A nanobody against a fabid DUF7148 domain-containing protein

Target, a DUF7148 domain-containing protein from fabids: MAVPVAKASAGNYGPTDDAEDGVSLGTMVLPLNTDLQRFESLLFQWANSLCQGANLPLPVPLRVDKIPGGARLGFITVGDGKTEVLVYIDCLVFPATDNSAPIFRAIRNGPLKDKEPPGEPRIMRSLLGALKKSVEIASV

Starting nanobody, numbered sequentially along the chain: EVQLVESGGGLVQAGGSLRLSCAASGSTSSILFMGWYRQAPGKQRVVVASITSGGEAFYSNSVKGRFTISRDNAKNTVYLQMNSLKPEDTAVYYCWLYDTSGDEYWGQGTQVTVSS

Backbone model:
């Protein structure tokens, strides 16, 4: 089982139907005065920091991809000399609508989405802190 | 532990310039964000400028175009160049650092006063 099917699905623009198929890890309503472009940039910088590994030791390496609406954290596994991503977390920002404030969602997806990957709780704690600071920095 | 040492505040006339510096000691590789907040009399502390470990800078709308944040990664030092200062920039300016582990550090603050 070597194909990171989720990477192919992630090529679509914007938060997409793929988010509805995943396992919700959490949701945060964003203040209306949040500059969403800044927020997405800060979120991506947080994701890059995690993927460098030195800042928050994790049981498996991560890769980050910029995707429409946010960032994807792929859990890297090695099999038969190949690397693959069979589970990932999408960190997505949904713009305000007429009836709702902007929303951040963290969603686990991929072929192994029904099983918690190693280090996920530590990642989610780091994410929560980074979200709160990113709201402050992105306040208009 | 991380300690932040600020310098560069003071009194300046409107239209003038100041350069704030903040050196972080004890931290080498875990910094996610560094920057400056300010607190005007009777108001809450708000972000002024921030810079990520990747070097991307962000500014509040009230200072964009007038202030420039920069960092020296080798020294873990952040700078705030403040040009075209206005009386409404009068505040205590706090150096600030946030690491990837979720720890937050603040300087003692430095007063900036802009007279008309």
């Amino acid at each position: 089982m070597a194909v990171p099917v989720a990477k192919a699905s992630a090529g679509n623009y914007g938060p997409t139907d793929d988010a509805e198929d995943g396992v919700s890890l959490g949701t945060m309503v964003l203040p209306l005065n949040t500059d969403l472009q800044r927020f997405e940039s800060l979120l991506f910088q947080w994701a890059n920091s995690l993927c460098q590994g030195a800042n928050l030791p994790l049981p498996v390496p991560l890769r980050v991809d910029k995707i429409p609406g946010g960032a994807r954290l792929g859990f890297i596994t090695v099999g038969d000399g190949k690397t693959e991503v069979l589970v990932y977390i999408d960190c997505l920002v949904f713009p305000a609508t007429d009836n709702s404030a902007p929303i951040f969602r963290a969603i686990r997806n991929g072929p192994l989405k029904d099983k918690e990957p190693p280090g996920e709780p530590r990642i989610m704690r780091s994410l929560l802190g980074a979200l709160k600071k990113s709201v402050e920095i992105a306040s208009v | 532990e991380v300690q932040l040492v600020e310098s560069g505040g003071g009194l300046v006339q409107a239209g003038g310039s100041l350069r704030l510096s903040c050196a972080a000691s004890g931290s080498t590789s875990s910094i996610l964000f560094m920057g400056w907040y300010r607190q005007a009399p009777g108001k809450q502390r708000v972000v002024v400028a921030s810079i990520t470990s990747g070097g991307e800078a962000f500014y509040s709308n009230s200072v964009k175009g007038r202030f420039t944040i920069s960092r020296d990664n080798a020294k873990n030092t952040v700078y705030l160049q403040m040009n075209s200062l206005k009386p409404e920039d009068t505040a205590v300016y706090y150096c600030w650092l946030y690491d990837t582990s979720g720890d937050e550090y603040w300087g003692q603050g430095t007063q900036v006063t802009v007279s008309s």

Every structure and binding outcome here was predicted by computation, with nothing measured.

Round 1. Relative to the starting design, T100I greatly strengthened the predicted association and became the working design. In CDR3, Thr100 had hydrogen-bonded to target Ser49. Ile100 instead nestled against target Trp46, Leu50 and Leu56, keeping the backbone bond to Ser126. Covering this hydrophobic patch probably outweighed the lost polar bond.

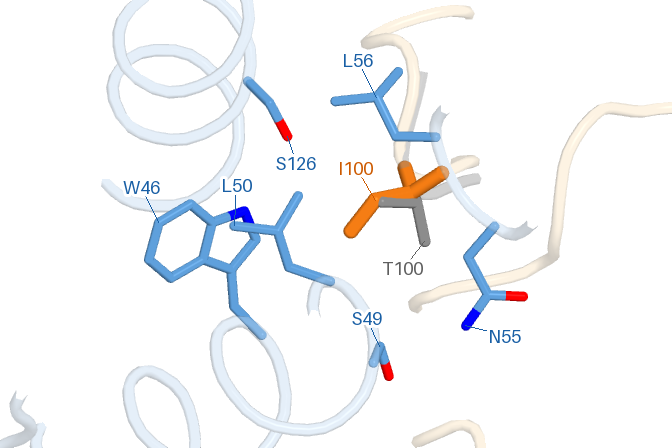
T100I near target Trp46, Ser49, Leu50 and Leu56, with the old side chain gray, the new one orange and target residues blue. Here and below, any dashes link polar atoms that lie close in one sampled model; only those that persist from model to model count as bonds in the text.

Round 2. For Y98F/E104D in CDR3, predicted affinity was essentially unchanged, and neither mutation was kept. Phe98 lost tyrosine's hydrogen bond to the target's Gly129 backbone but still lay against Gly129 and Lys133, adding Ala130. Asp104 preserved the salt bridge to target Lys133, so the main chemistry survived at both positions.

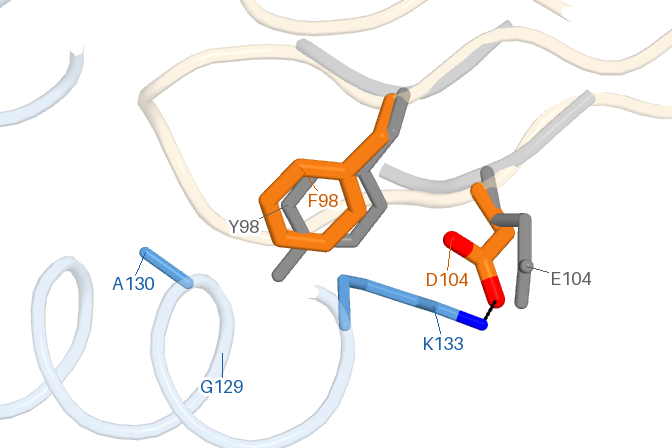
Y98F/E104D beside target Gly129, Ala130 and Lys133.

Round 3. Given F33Y/S50A, modelled binding rose, and both mutations entered the working design. In CDR1, Tyr33 retained phenylalanine's contacts with target Leu42, Lys133 and Ile137 and added hydrogen bonds to Ser134 and the Leu42 backbone. In CDR2, Ala50 met target Ile137 as serine had. The new bonds may have helped, but neither mutation was tested alone.

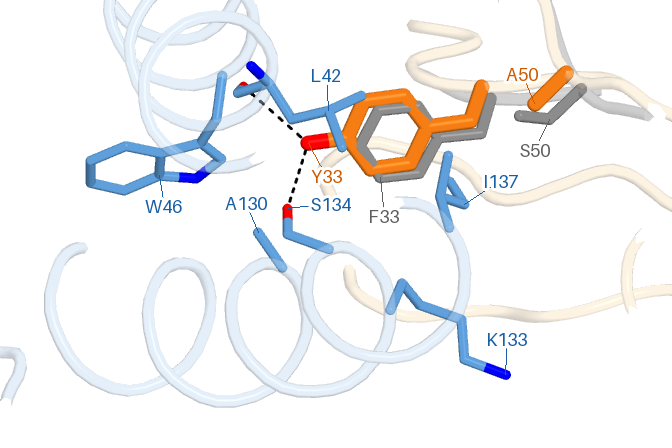
F33Y/S50A with target Leu42, Lys133, Ser134 and Ile137.

Round 4. The A50S/D99S variant was predicted to bind better and became the working design. Restored Ser50 still touched target Ile137, while CDR3 position 99 had no lasting target contact as either aspartate or serine. The contacts did not explain the gain.

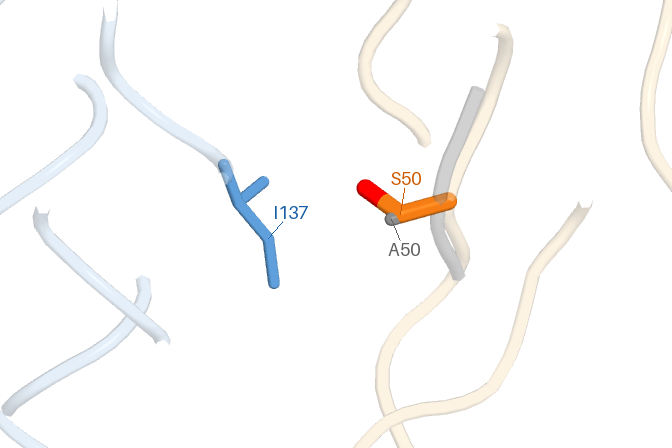
A50S next to target Ile137.

Round 5. Relative to the working design, Y33F/S53V scarcely altered the predicted association and was set aside. Phe33 gave up tyrosine's hydrogen bonds but kept most of its packing. In CDR2, Val53 only grazed target Gln45 and Ser49, to which serine had hydrogen-bonded. These polar bonds appeared dispensable, tempering the explanation offered in round 3.

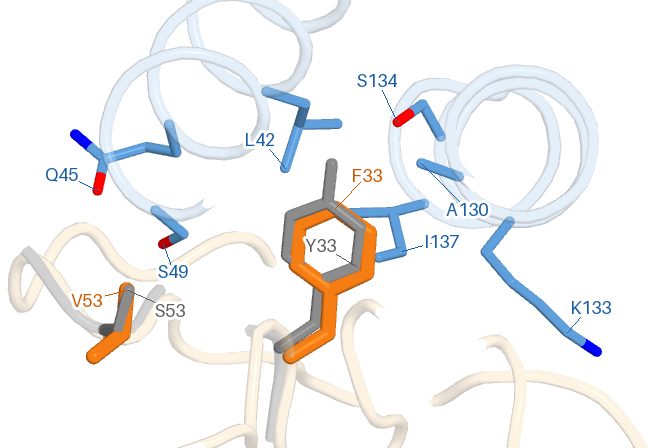
Y33F/S53V among target Leu42, Gln45, Ser49, Ser134 and Ile137.

Round 6. For L32G/Y98F, the prediction was a large loss of affinity, and the pair was discarded. Leu32 in CDR1 had rested against target Gln45 and Trp46, whereas glycine held no contact. Phe98 lost the bond to target Gly129 and the packing with Lys133. Since Y98F had been tolerated in round 2, removing leucine was the likelier cause, though the background differed.

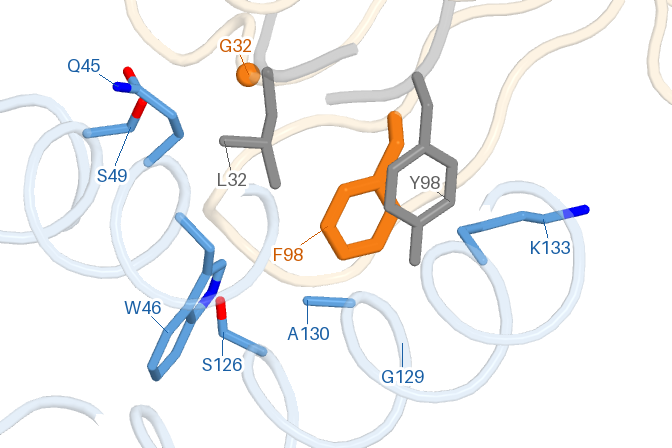
L32G/Y98F near target Gln45, Trp46, Gly129 and Lys133.

Round 7. Given Y33F/F58D, computed binding stayed about level, and the working design stood. Phe33 again packed without hydrogen bonds. In CDR2, Phe58 had lain against target Arg38, Leu42 and Ile137. Asp58 kept the Ile137 contact and formed a salt bridge with Arg38, which may have offset the lost aromatic surface.

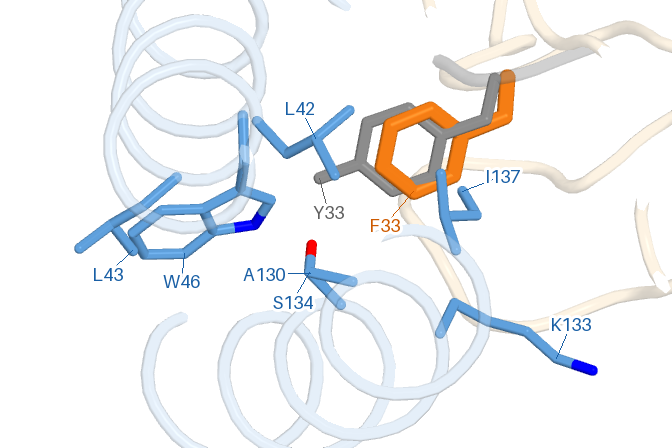
Y33F with target Leu42, Lys133, Ser134 and Ile137.

Round 8. The Y98D variant was predicted to bind far worse and was dropped. Asp98 gained a salt bridge to target Lys133 but lost both the packing and the hydrogen bond at Gly129. With phenylalanine tolerated earlier, this suggested that the ring mattered more than another charge near a lysine already paired with binder Glu104.

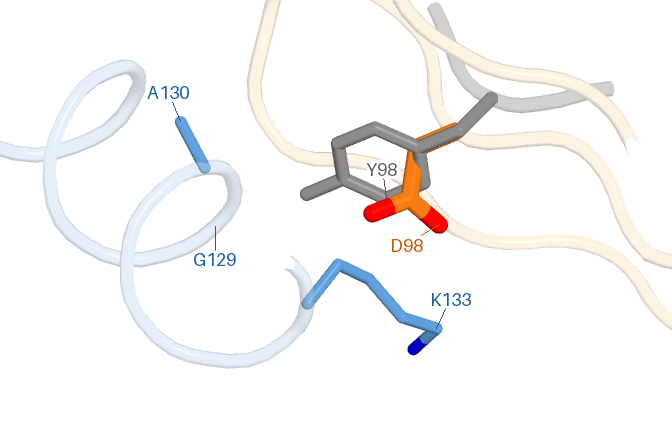
Y98D beside target Gly129, Ala130 and Lys133.

Round 9. Relative to the working design, S50D/Y59F in CDR2 greatly weakened the predicted association and was rejected. Asp50 still met target Ile137 and added a salt bridge to Arg38. Phe59 only brushed that arginine, losing the backbone hydrogen bond Tyr59 had made. Placing a charge against hydrophobic Ile137 may have been costly, but the two effects were not separated.

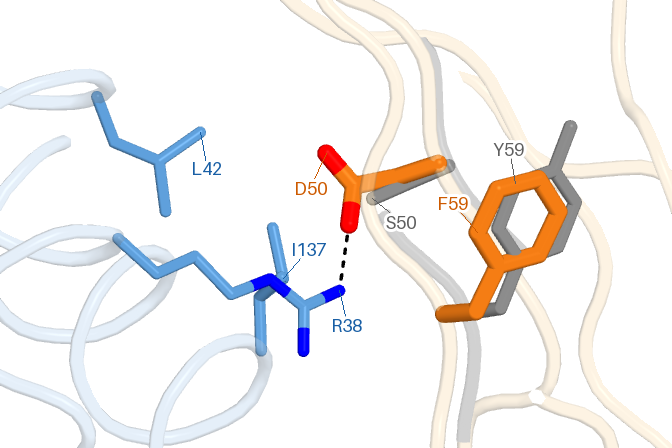
S50D/Y59F near target Arg38, Leu42 and Ile137.

Round 10. For S29G/S50P, predicted affinity fell, and neither was retained. Gly29 in CDR1 lost serine's faint contact with target Asn55. Pro50 kept the contact with target Ile137, but binder Tyr33 and Ser53 lost their bonds to the target's Leu42 backbone and Gln45, respectively. Proline's rigid backbone may have shifted its neighbours.

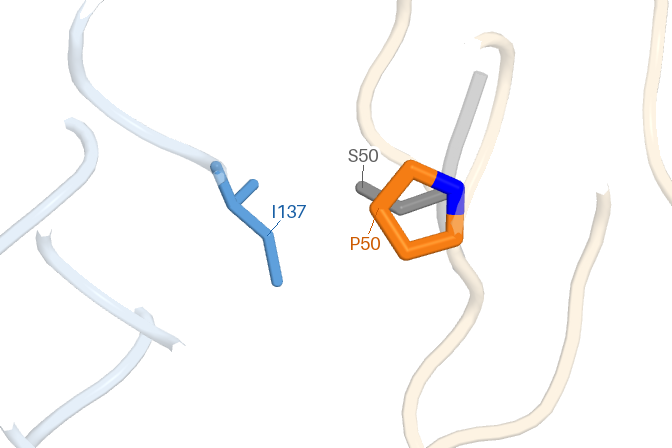
S50P next to target Ile137.

Round 11. Given Y33L/F58W, modelled binding dropped sharply, leaving the working design in place. Leu33 made no hydrogen bonds and only skimmed target Leu42, Lys133 and Ile137. Trp58 kept target Arg38 but lost Leu42 and Ile137. Both mutations withdrew cover from the same hydrophobic pair, a plausible reason for the loss.

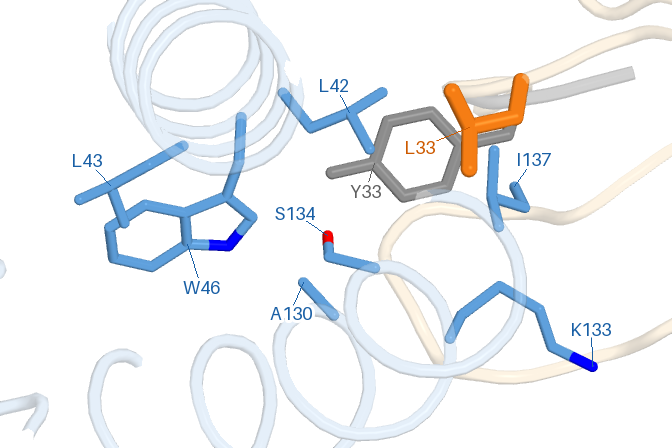
Y33L among target Leu42, Lys133, Ser134 and Ile137.

Round 12. The Y33T/S50T variant was predicted to bind much worse and was not kept. Thr33 lost all of tyrosine's stable contacts. Thr50 touched target Ile137 as serine had, but binder Trp96 no longer did. The missing ring at position 33 seemed the likelier problem, although branching at position 50 could have contributed.

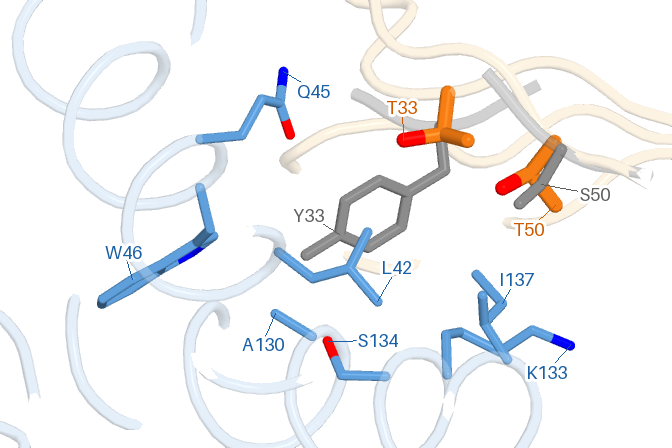
Y33T/S50T with target Leu42, Lys133, Ser134 and Ile137.

Round 13. Relative to the working design, T52N/I100H markedly weakened the predicted association and was discarded. In CDR2, Asn52 replaced threonine's packing against target Gln45 with a hydrogen bond to that residue's backbone. His100 hydrogen-bonded to target Ser49 and Ser126 and still reached Leu50, but lost isoleucine's contact with Trp46. As in round 1, hydrophobic cover seemed preferable here, though Asn52 may have shared the cost.

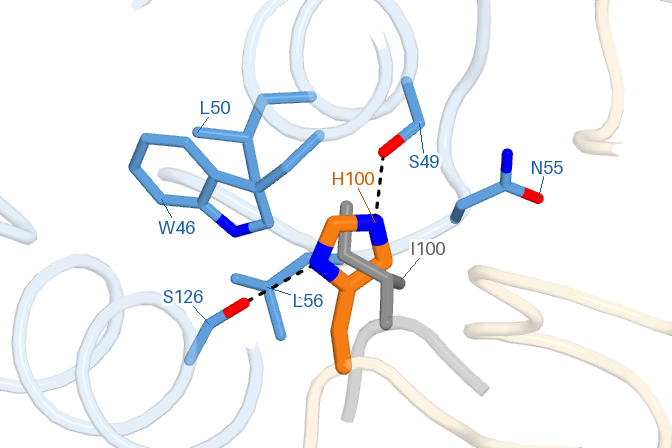
I100H near target Trp46, Ser49, Leu50 and Ser126.

Round 14. For S30P/S50R, the computed outcome was a large loss of affinity, and both were dropped. Pro30 in CDR1 pressed against target Asn55, which serine had only grazed. Arg50 kept target Ile137 and formed a salt bridge with Glu136, while the binder's framework Tyr37 lost its bond to that glutamate. Arginine may have crowded the site, or proline may have strained the loop.

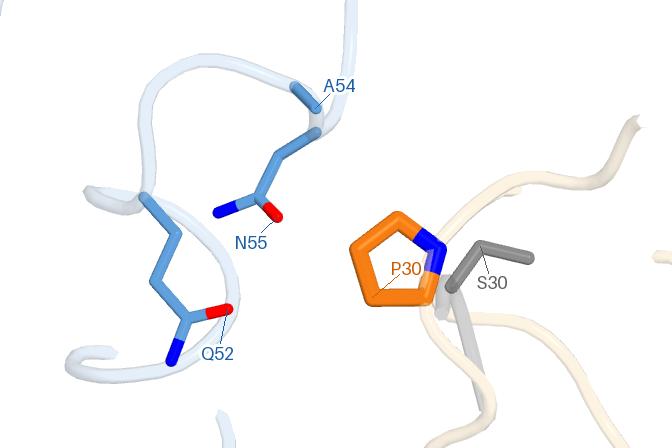
S30P beside target Gln52, Ala54 and Asn55.

Round 15. Given S29G/L32I, predicted binding held roughly steady, and the pair was not adopted. Gly29, like serine, hardly reached target Asn55. Ile32 lost target Gln45 but stayed against Trp46, suggesting that a similar aliphatic side chain sufficed. Tolerance of S29G here also pointed toward Pro50 as the problem in round 10.

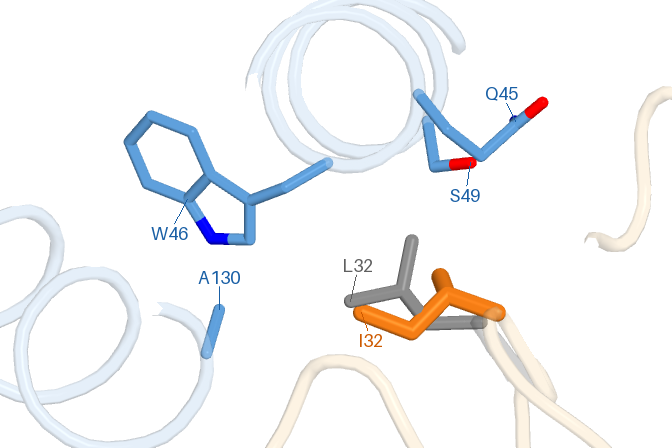
L32I near target Gln45 and Trp46.

Round 16. The E56Y variant was predicted to bind worse and was rejected. Glu56 in CDR2 had made only a glancing contact with target Ser41. Tyr56 leaned on target Gln45, while binder Leu32, Ser53 and Gly54 lost their contacts with it and Thr52 gained a hydrogen bond. The bulky ring may have disturbed the fit around this glutamine.

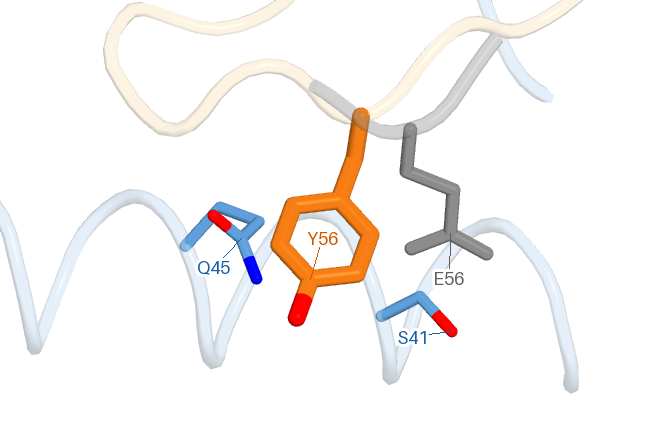
E56Y beside target Ser41 and Gln45.

The best design was that of round 4, carrying F33Y/D99S/T100I. It had a confidently modelled interface and was predicted to bind far better than the start.

Final nanobody: EVQLVESGGGLVQAGGSLRLSCAASGSTSSILYMGWYRQAPGKQRVVVASITSGGEAFYSNSVKGRFTISRDNAKNTVYLQMNSLKPEDTAVYYCWLYSISGDEYWGQGTQVTVSS

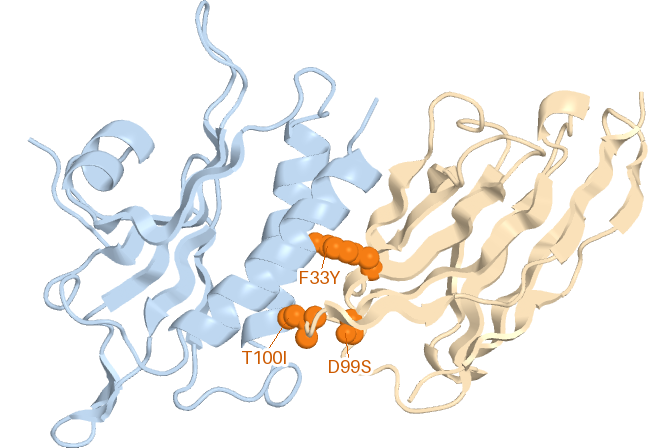
The final complex, with the target pale blue, the binder pale orange and side chains that differ from the start as orange spheres.

Against this largely helical site, the predictions favored hydrophobic and aromatic cover. The clearest gain came from isoleucine at binder position 100, against target Trp46 and Leu50, with leucine or isoleucine at 32 also covering Trp46. Position 33 suited tyrosine or phenylalanine against target Leu42, Lys133 and Ile137, and position 98 suited an aromatic ring over Gly129. Binder Trp96 and an acidic residue at 104 also engaged target Lys133. Position 50 did best with serine or alanine, and 58 accepted phenylalanine or aspartate beside target Arg38.

The predictions disfavored aspartate at 98 and tyrosine at 56. Less certainly, because these mutations came in pairs, they argued against glycine at 32, non-aromatic residues at 33, histidine at 100, and charge or proline at 50. A new salt bridge or hydrogen bond was generally a poor trade for established packing.